# Mutating a nanobody against citrate lyase acyl carrier protein

The target is citrate lyase acyl carrier protein from Nitrobacter, or possibly one domain of it: MSSWTLGARKPLQGDGLEIDITIDGGDPLTLDTLEAETLEAGLGKALAGIDNASGRISCVNAATQIIVAVDKVTVASLRYEKAERLRGHLKELLAGKGTEFSDSGAVEDQPHTSVP

The starting binder is a nanobody: QVQLVESGGGLVQAGGTLKLSCAASGSLSSLNILAWYRQAPGKQRELVASILDNDLTDYADSVKGRFTISKDNAENTLYLRMNSLKPEDTAVYYCKAIEFTRGGLDKYWGQGTQVTVSS

The site spans target strands and loops, with nonpolar Val60, Ala62, Ala63, Ile67 and Ala69 alongside charged Asp51 and Lys72. The nanobody meets it with its binding loops (CDRs) and framework. Numbering runs sequentially along each chain, not by an antibody scheme.

All structures and binding outcomes here are computational predictions, not measurements. Each design mutates the parent, meaning the best nanobody so far.

Design 1. Q: In CDR3, Ile98 rests on target Val60, and Phe100 on target Ser58, Val60, Ala69 and Lys72. What do I98R and F100L do? A: The design is predicted to bind worse, and has no reliable pose. A charge beside Val60 or the loss of the aromatic ring could be responsible.

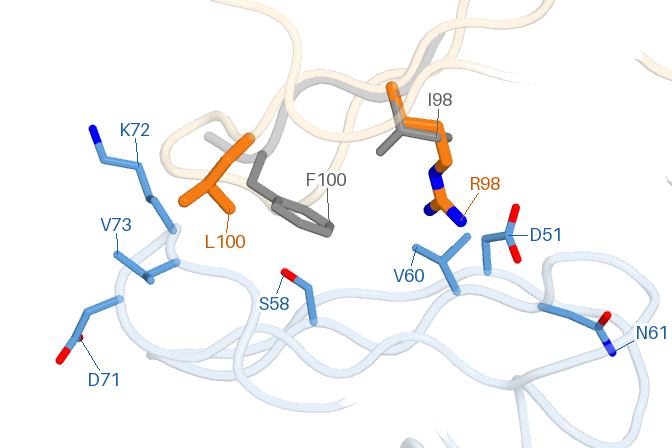
I98R and F100L laid onto the parent's pose, with old side chains gray, new ones orange, and target residues, including Ser58, Val60 and Lys72, blue. Dashes in these pictures mark polar contacts in a single prediction; only those that persist from model to model count as bonds in the text.

Design 2. Q: Ile33 in CDR1 lies against target Ile67. How does I33M fare? A: It is predicted to bind better and becomes the parent. Met33 contacts target Val60 and Ala62, while binder Ser50 and Asp58 gain hydrogen bonds to the target backbone at Ala62 and Gln65, respectively. The longer, flexible side chain may let neighboring CDR2 settle against the target.

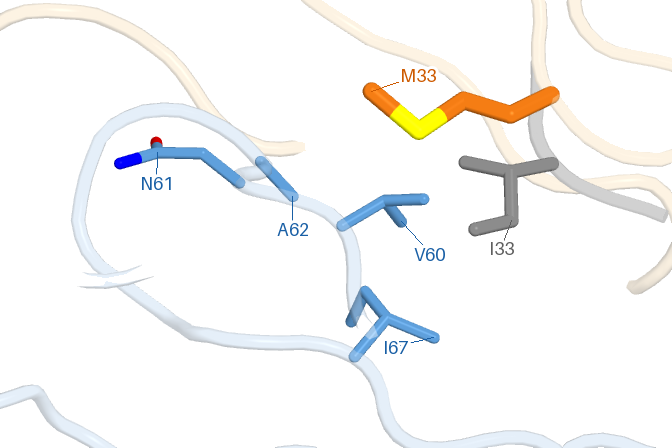
I33M with target Val60, Asn61, Ala62 and Ile67.

Design 3. Q: Asp58 in CDR2 contacts target Ala62, Ala63 and Thr64, hydrogen-bonding to the Thr64 side chain and the backbone of Thr64 and Gln65. What follows from D58N? A: The mutation is computed to be unfavorable, leaving the binder's placement uncertain. Asparagine is similar in size, so aspartate's charge or its two hydrogen-bond acceptors probably matter.

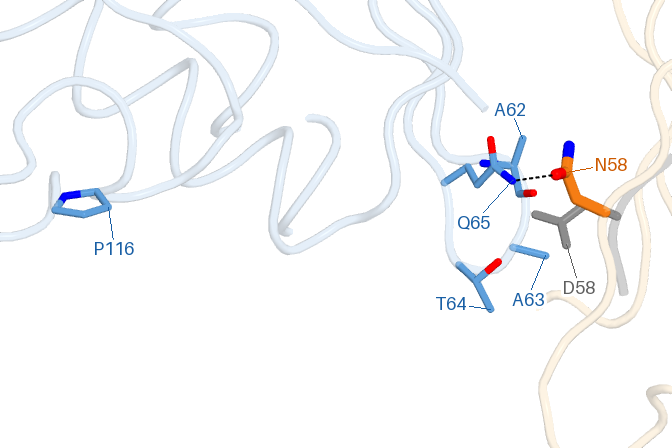
D58N with target Ala62 through Gln65 and Pro116.

Design 4. Q: Binder Asp58 holds that same target loop, and Phe100 now touches target Ser58, Ala69 and Lys72. What about D58S with F100L? A: This pair is predicted to bind far worse, with no dependable pose. Serine may be too short for aspartate's hydrogen bonds, though losing the ring could also contribute.

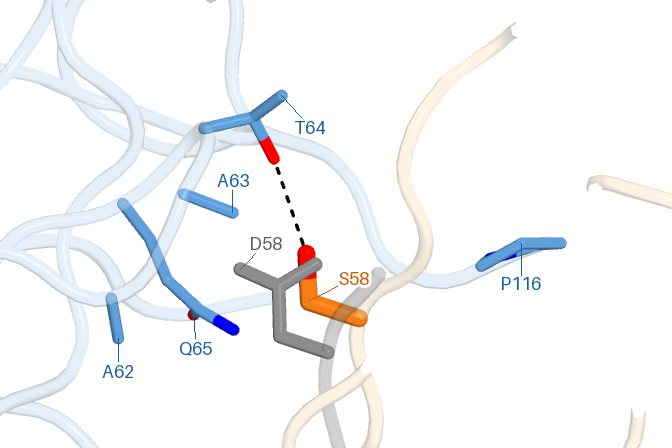
D58S with target Ala62 through Gln65 and Pro116.

Design 5. Q: Thr57 in CDR2 has no consistent target contact. What does T57F do? A: It is predicted to bind worse, and no clear pose emerges. The contacts do not explain why.

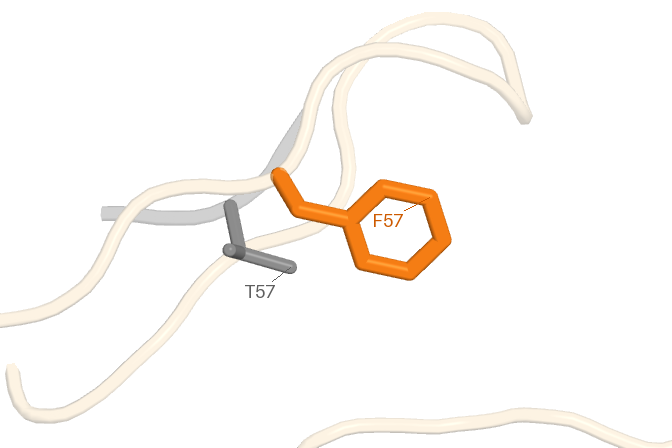
T57F, with no target residue near enough to draw.

Design 6. Q: Leu52 in CDR2 leans on target Ile67. How does L52E compare? A: The change is computed to be unfavorable. The pose is uncertain, but a carboxylate would likely pay to shed water beside a nonpolar side chain.

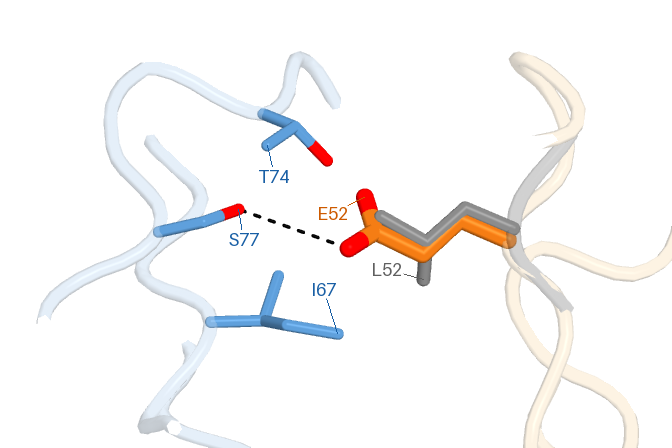
L52E with target Ile67, Thr74 and Ser77.

Design 7. Q: Binder Asp58 bonds to target Thr64 and Gln65, while its neighbor Tyr59 grazes target Ala63 and Thr64. What happens with D58E and Y59I? A: The design is predicted to bind far worse and cannot be placed reliably. Glutamate keeps the charge but may overshoot the bonding position, and Y59I may carry its own cost.

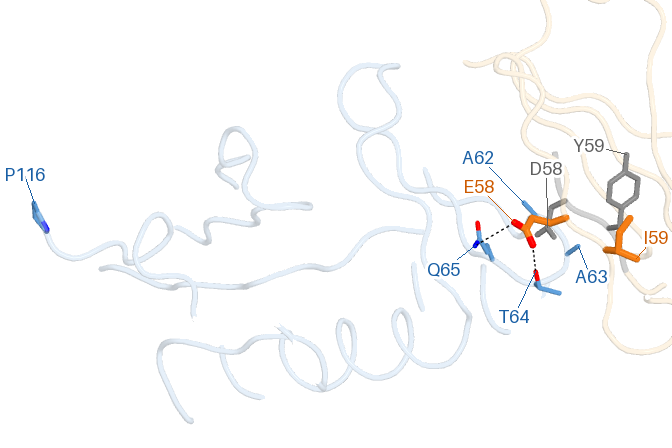
D58E and Y59I with target Ala62 through Gln65 and Pro116.

Design 8. Q: In CDR3, Arg102 brushes target Lys72, and Lys107 contacts target Asp51 and hydrogen-bonds to its backbone. What do R102I and K107F bring? A: Together they are computed to be favorable, and both carry forward. Ile102 still only brushes Lys72, while Phe107 and now binder Leu105 rest against Asp51. Less positive charge near Lys72 or better packing around Asp51 could explain the gain.

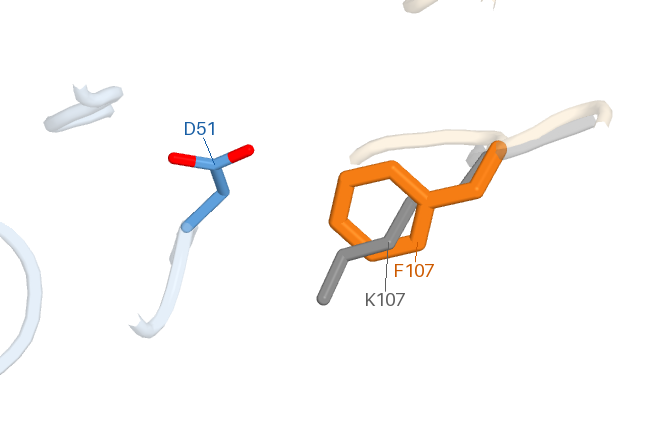
K107F with target Asp51.

Design 9. Q: Gly104 in CDR3 lightly touches target Ala53 and Ser58. What is the effect of G104S? A: It is predicted to bind better and joins the parent. Ser104 only grazes Ala53, but binder Gly103 gains a backbone-to-backbone hydrogen bond with target Gly55, and binder Asn32 bonds to the backbone of target Lys72. Serine is less flexible than glycine and may steady the loop.

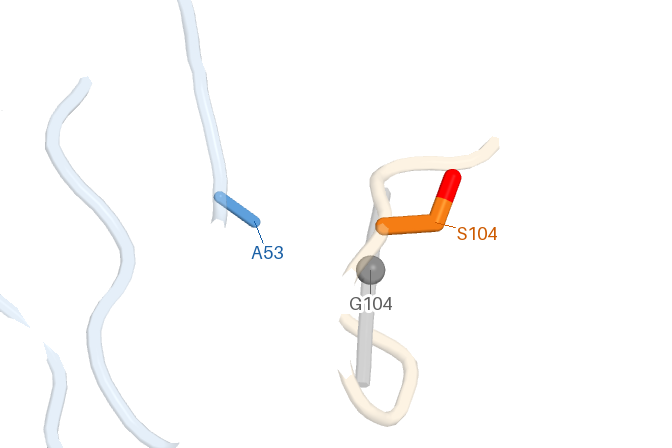
G104S with target Ala53.

Design 10. Q: Binder Asp58 bonds to target Thr64 and Gln65, and Leu105 in CDR3 covers target Asp51, Asn52 and Ala53. How do D58A and L105S fare? A: They are computed to be strongly unfavorable, with no trustworthy pose. Alanine cannot make aspartate's hydrogen bonds and serine offers little packing surface, so two patches probably weaken at once.

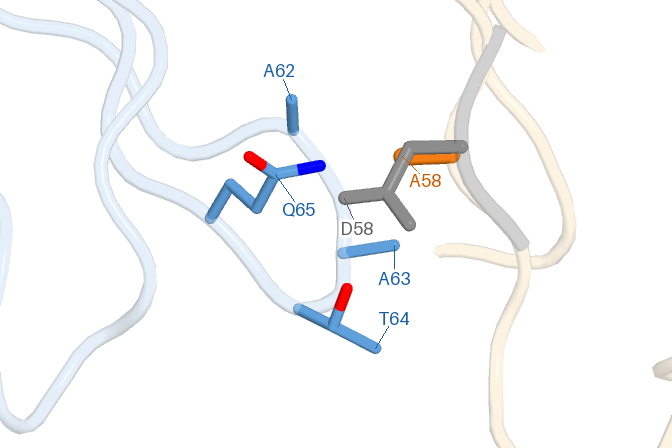
D58A laid onto the parent's pose, with target Ala62 through Gln65.

Design 11. Q: Ser50 in CDR2 touches target Ala62 and bonds to its backbone, while binder Ser104 grazes target Ala53. What about S50T with S104L? A: The result is predicted to bind far worse. Thr50 keeps the contact but loses the hydrogen bond, and Leu104 still hardly reaches Ala53. Threonine's branch may fit poorly, or leucine may disturb CDR3.

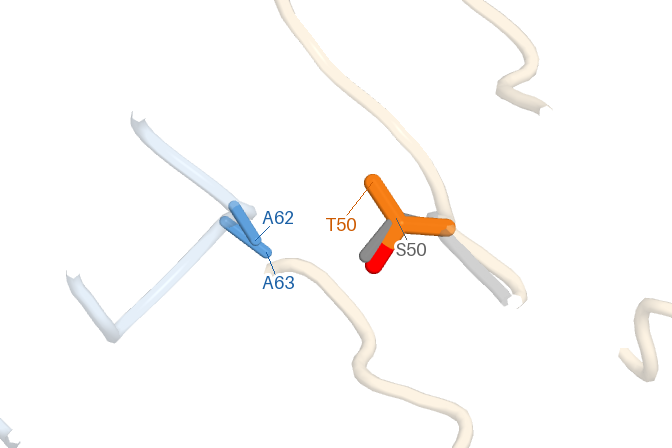
S50T with target Ala62 and Ala63.

Design 12. Q: Binder Ser50 and Gly103 hydrogen-bond to the target backbone at Ala62 and Gly55, respectively. What do S50D and G103D do? A: The pair is computed to be unfavorable. Asp50 bonds to the backbone of target Ala63 instead, and Asp103 adds a bond to Gly55. Binder Asp58 trades packing on Ala62 for a bond to Ala63, while Ile102 and Leu105 reach target Arg56 and Val60, respectively. The cost of burying new charges may outweigh these contacts.

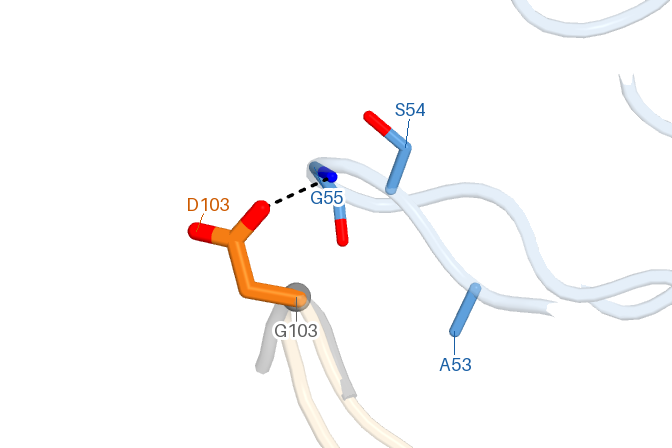
G103D with target Ala53, Ser54 and Gly55.

Design 13. Q: Asn32 in CDR1 bonds to the target backbone at Lys72, as binder Ser50 does at Ala62. What follows from N32Q and S50G? A: This design is predicted to bind far worse, and its pose is unresolved. Glycine lacks the hydroxyl and glutamine moves the amide outward, so both bonds may suffer.

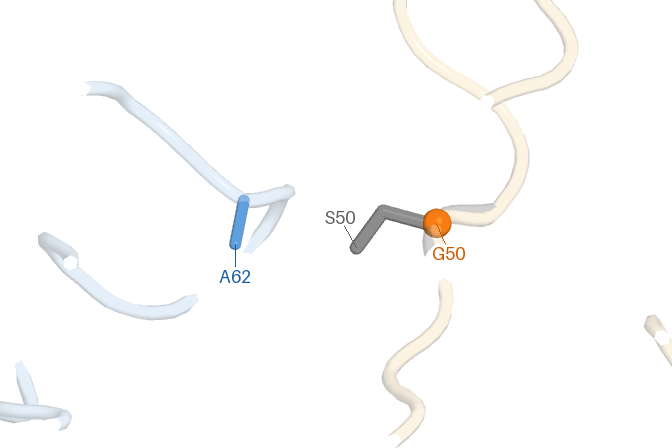
S50G laid onto the parent's pose, with target Ala62.

Design 14. Q: Binder Leu52 sits against target Ile67. How does L52V compare? A: Predicted binding is about the same, so the parent stays. Val52 keeps the contact, suggesting that a smaller nonpolar residue suffices. Binder Asn32 loses its bond to target Lys72, but Ile102 packs there and binder Asp53 bonds to target Thr74.

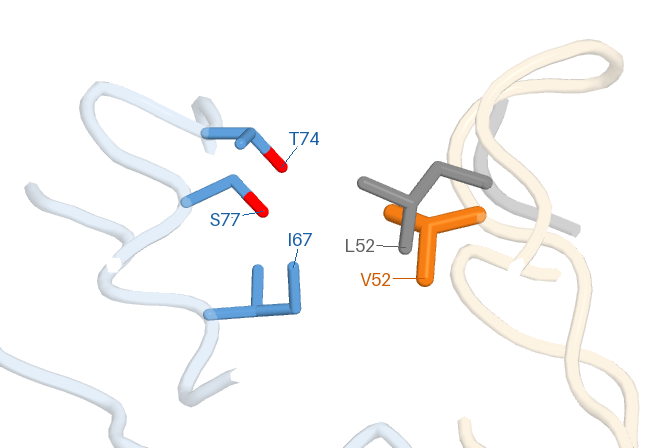
L52V with target Ile67, Thr74 and Ser77.

Design 15. Q: Binder Met33 contacts target Val60 and Ala62, and Thr101 in CDR3 skims target Lys72. What happens with M33I and T101G? A: The combination is predicted to bind worse. Ile33 touches target Val60 and Ile67, and binder Ser50 loses its bond to Ala62. This partly reverses design 2, pointing to methionine's role, although glycine may also loosen CDR3.

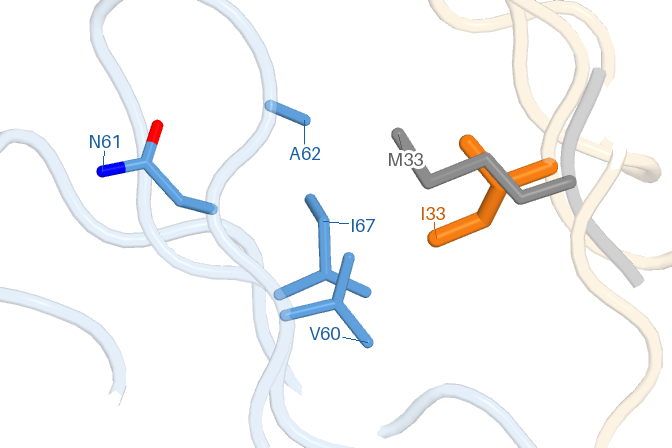
M33I with target Val60, Asn61, Ala62 and Ile67.

Design 16. Q: Binder Leu52 meets target Ile67, and Ser104 grazes target Ala53. What do L52D and S104P bring? A: They are computed to be strongly unfavorable. Asp52 makes no lasting contact, and Pro104 only grazes Ala53. Despite new packing elsewhere, binder Asn32 loses its bond to target Lys72 and Phe107 leaves target Asp51. An acid again seems ill suited to Ile67, and proline may reshape CDR3.

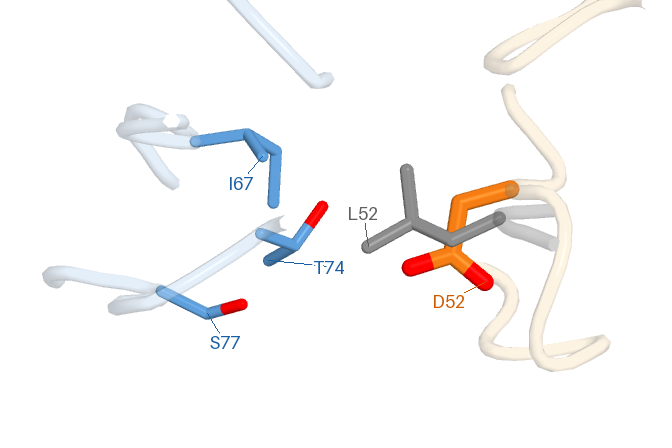
L52D with target Ile67, Thr74 and Ser77.

Design 17. Q: Binder Met33 lies on target Val60 and Ala62, and Phe107 on target Asp51. How do M33L and F107Y fare? A: The design is predicted to bind far worse. Tyr107 hydrogen-bonds to Asp51 and other contacts appear, but Leu33 only skims target Ala62 and Ile67, and binder Leu47 and Ser50 both lose Ala62. Loosening around that alanine is a plausible cause, though neither mutation is tested alone.

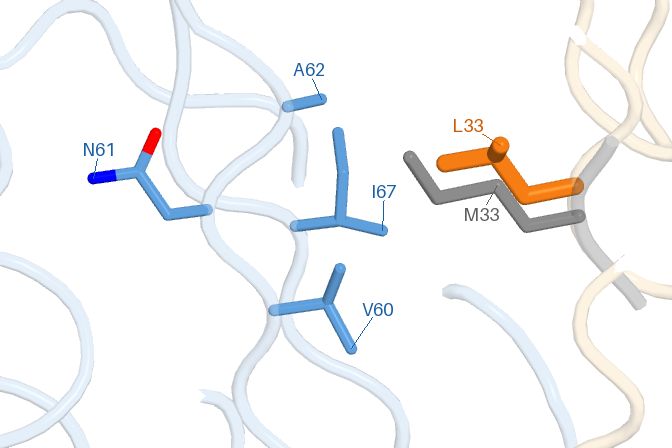
M33L with target Val60, Asn61, Ala62 and Ile67.

Design 18. Q: Binder Ser50 bonds to target Ala62, and Thr101 skims target Lys72. What about S50M with T101Q? A: The pair is computed to be roughly neutral and is not kept. Met50 lies against target Ala62 and Ile67, while Gln101 brushes target Ala53, Ser58 and Lys72. Binder Ile102 gains packing on Lys72, and Asp58 loses it on Ala62. Nonpolar contact may compensate for serine's missing hydrogen bond.

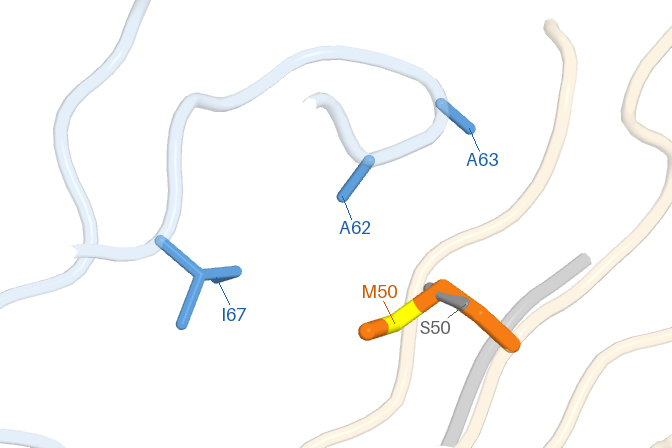
S50M with target Ala62, Ala63 and Ile67.

The best overall is design 9, carrying I33M, R102I, G104S and K107F. It is predicted to bind far better than the start, with moderate confidence in the modelled interface.

Its sequence is: QVQLVESGGGLVQAGGTLKLSCAASGSLSSLNMLAWYRQAPGKQRELVASILDNDLTDYADSVKGRFTISKDNAENTLYLRMNSLKPEDTAVYYCKAIEFTIGSLDFYWGQGTQVTVSS

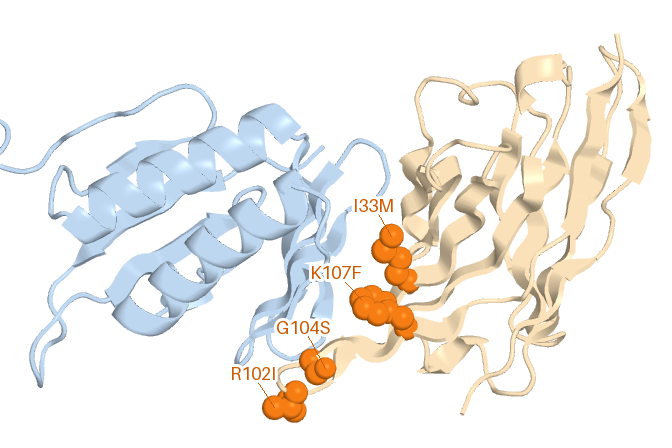
The final complex, with the target pale blue, the binder pale orange and the mutated side chains as orange spheres.

On this target, the predictions favor a close fit around the loop at Ala62 to Thr64. Binder Asp58 supplies hydrogen bonds there, and every design replacing it is predicted to bind worse, even with asparagine as the only change. Methionine is preferred at binder position 33, alongside Leu47 and Ser50 against target Ala62, though methionine at 50 appears tolerated. Position 52 suits leucine or valine against target Ile67.

In CDR3, the favored design keeps Lys96 in a salt bridge with target Asp51, nonpolar Leu105 and Phe107 against that same residue, and aromatic Phe100 over target Val60, Ala69 and Lys72. Ser104 seems to help indirectly, supporting hydrogen bonds from binder Gly103 and Asn32 to the target backbone.

The predictions argue against acids at binder position 52 and phenylalanine at 57. Less certainly, because they come from paired mutations, they also disfavor leucine at 33 or 100, leucine or proline at 104, and threonine, aspartate or glycine at 50.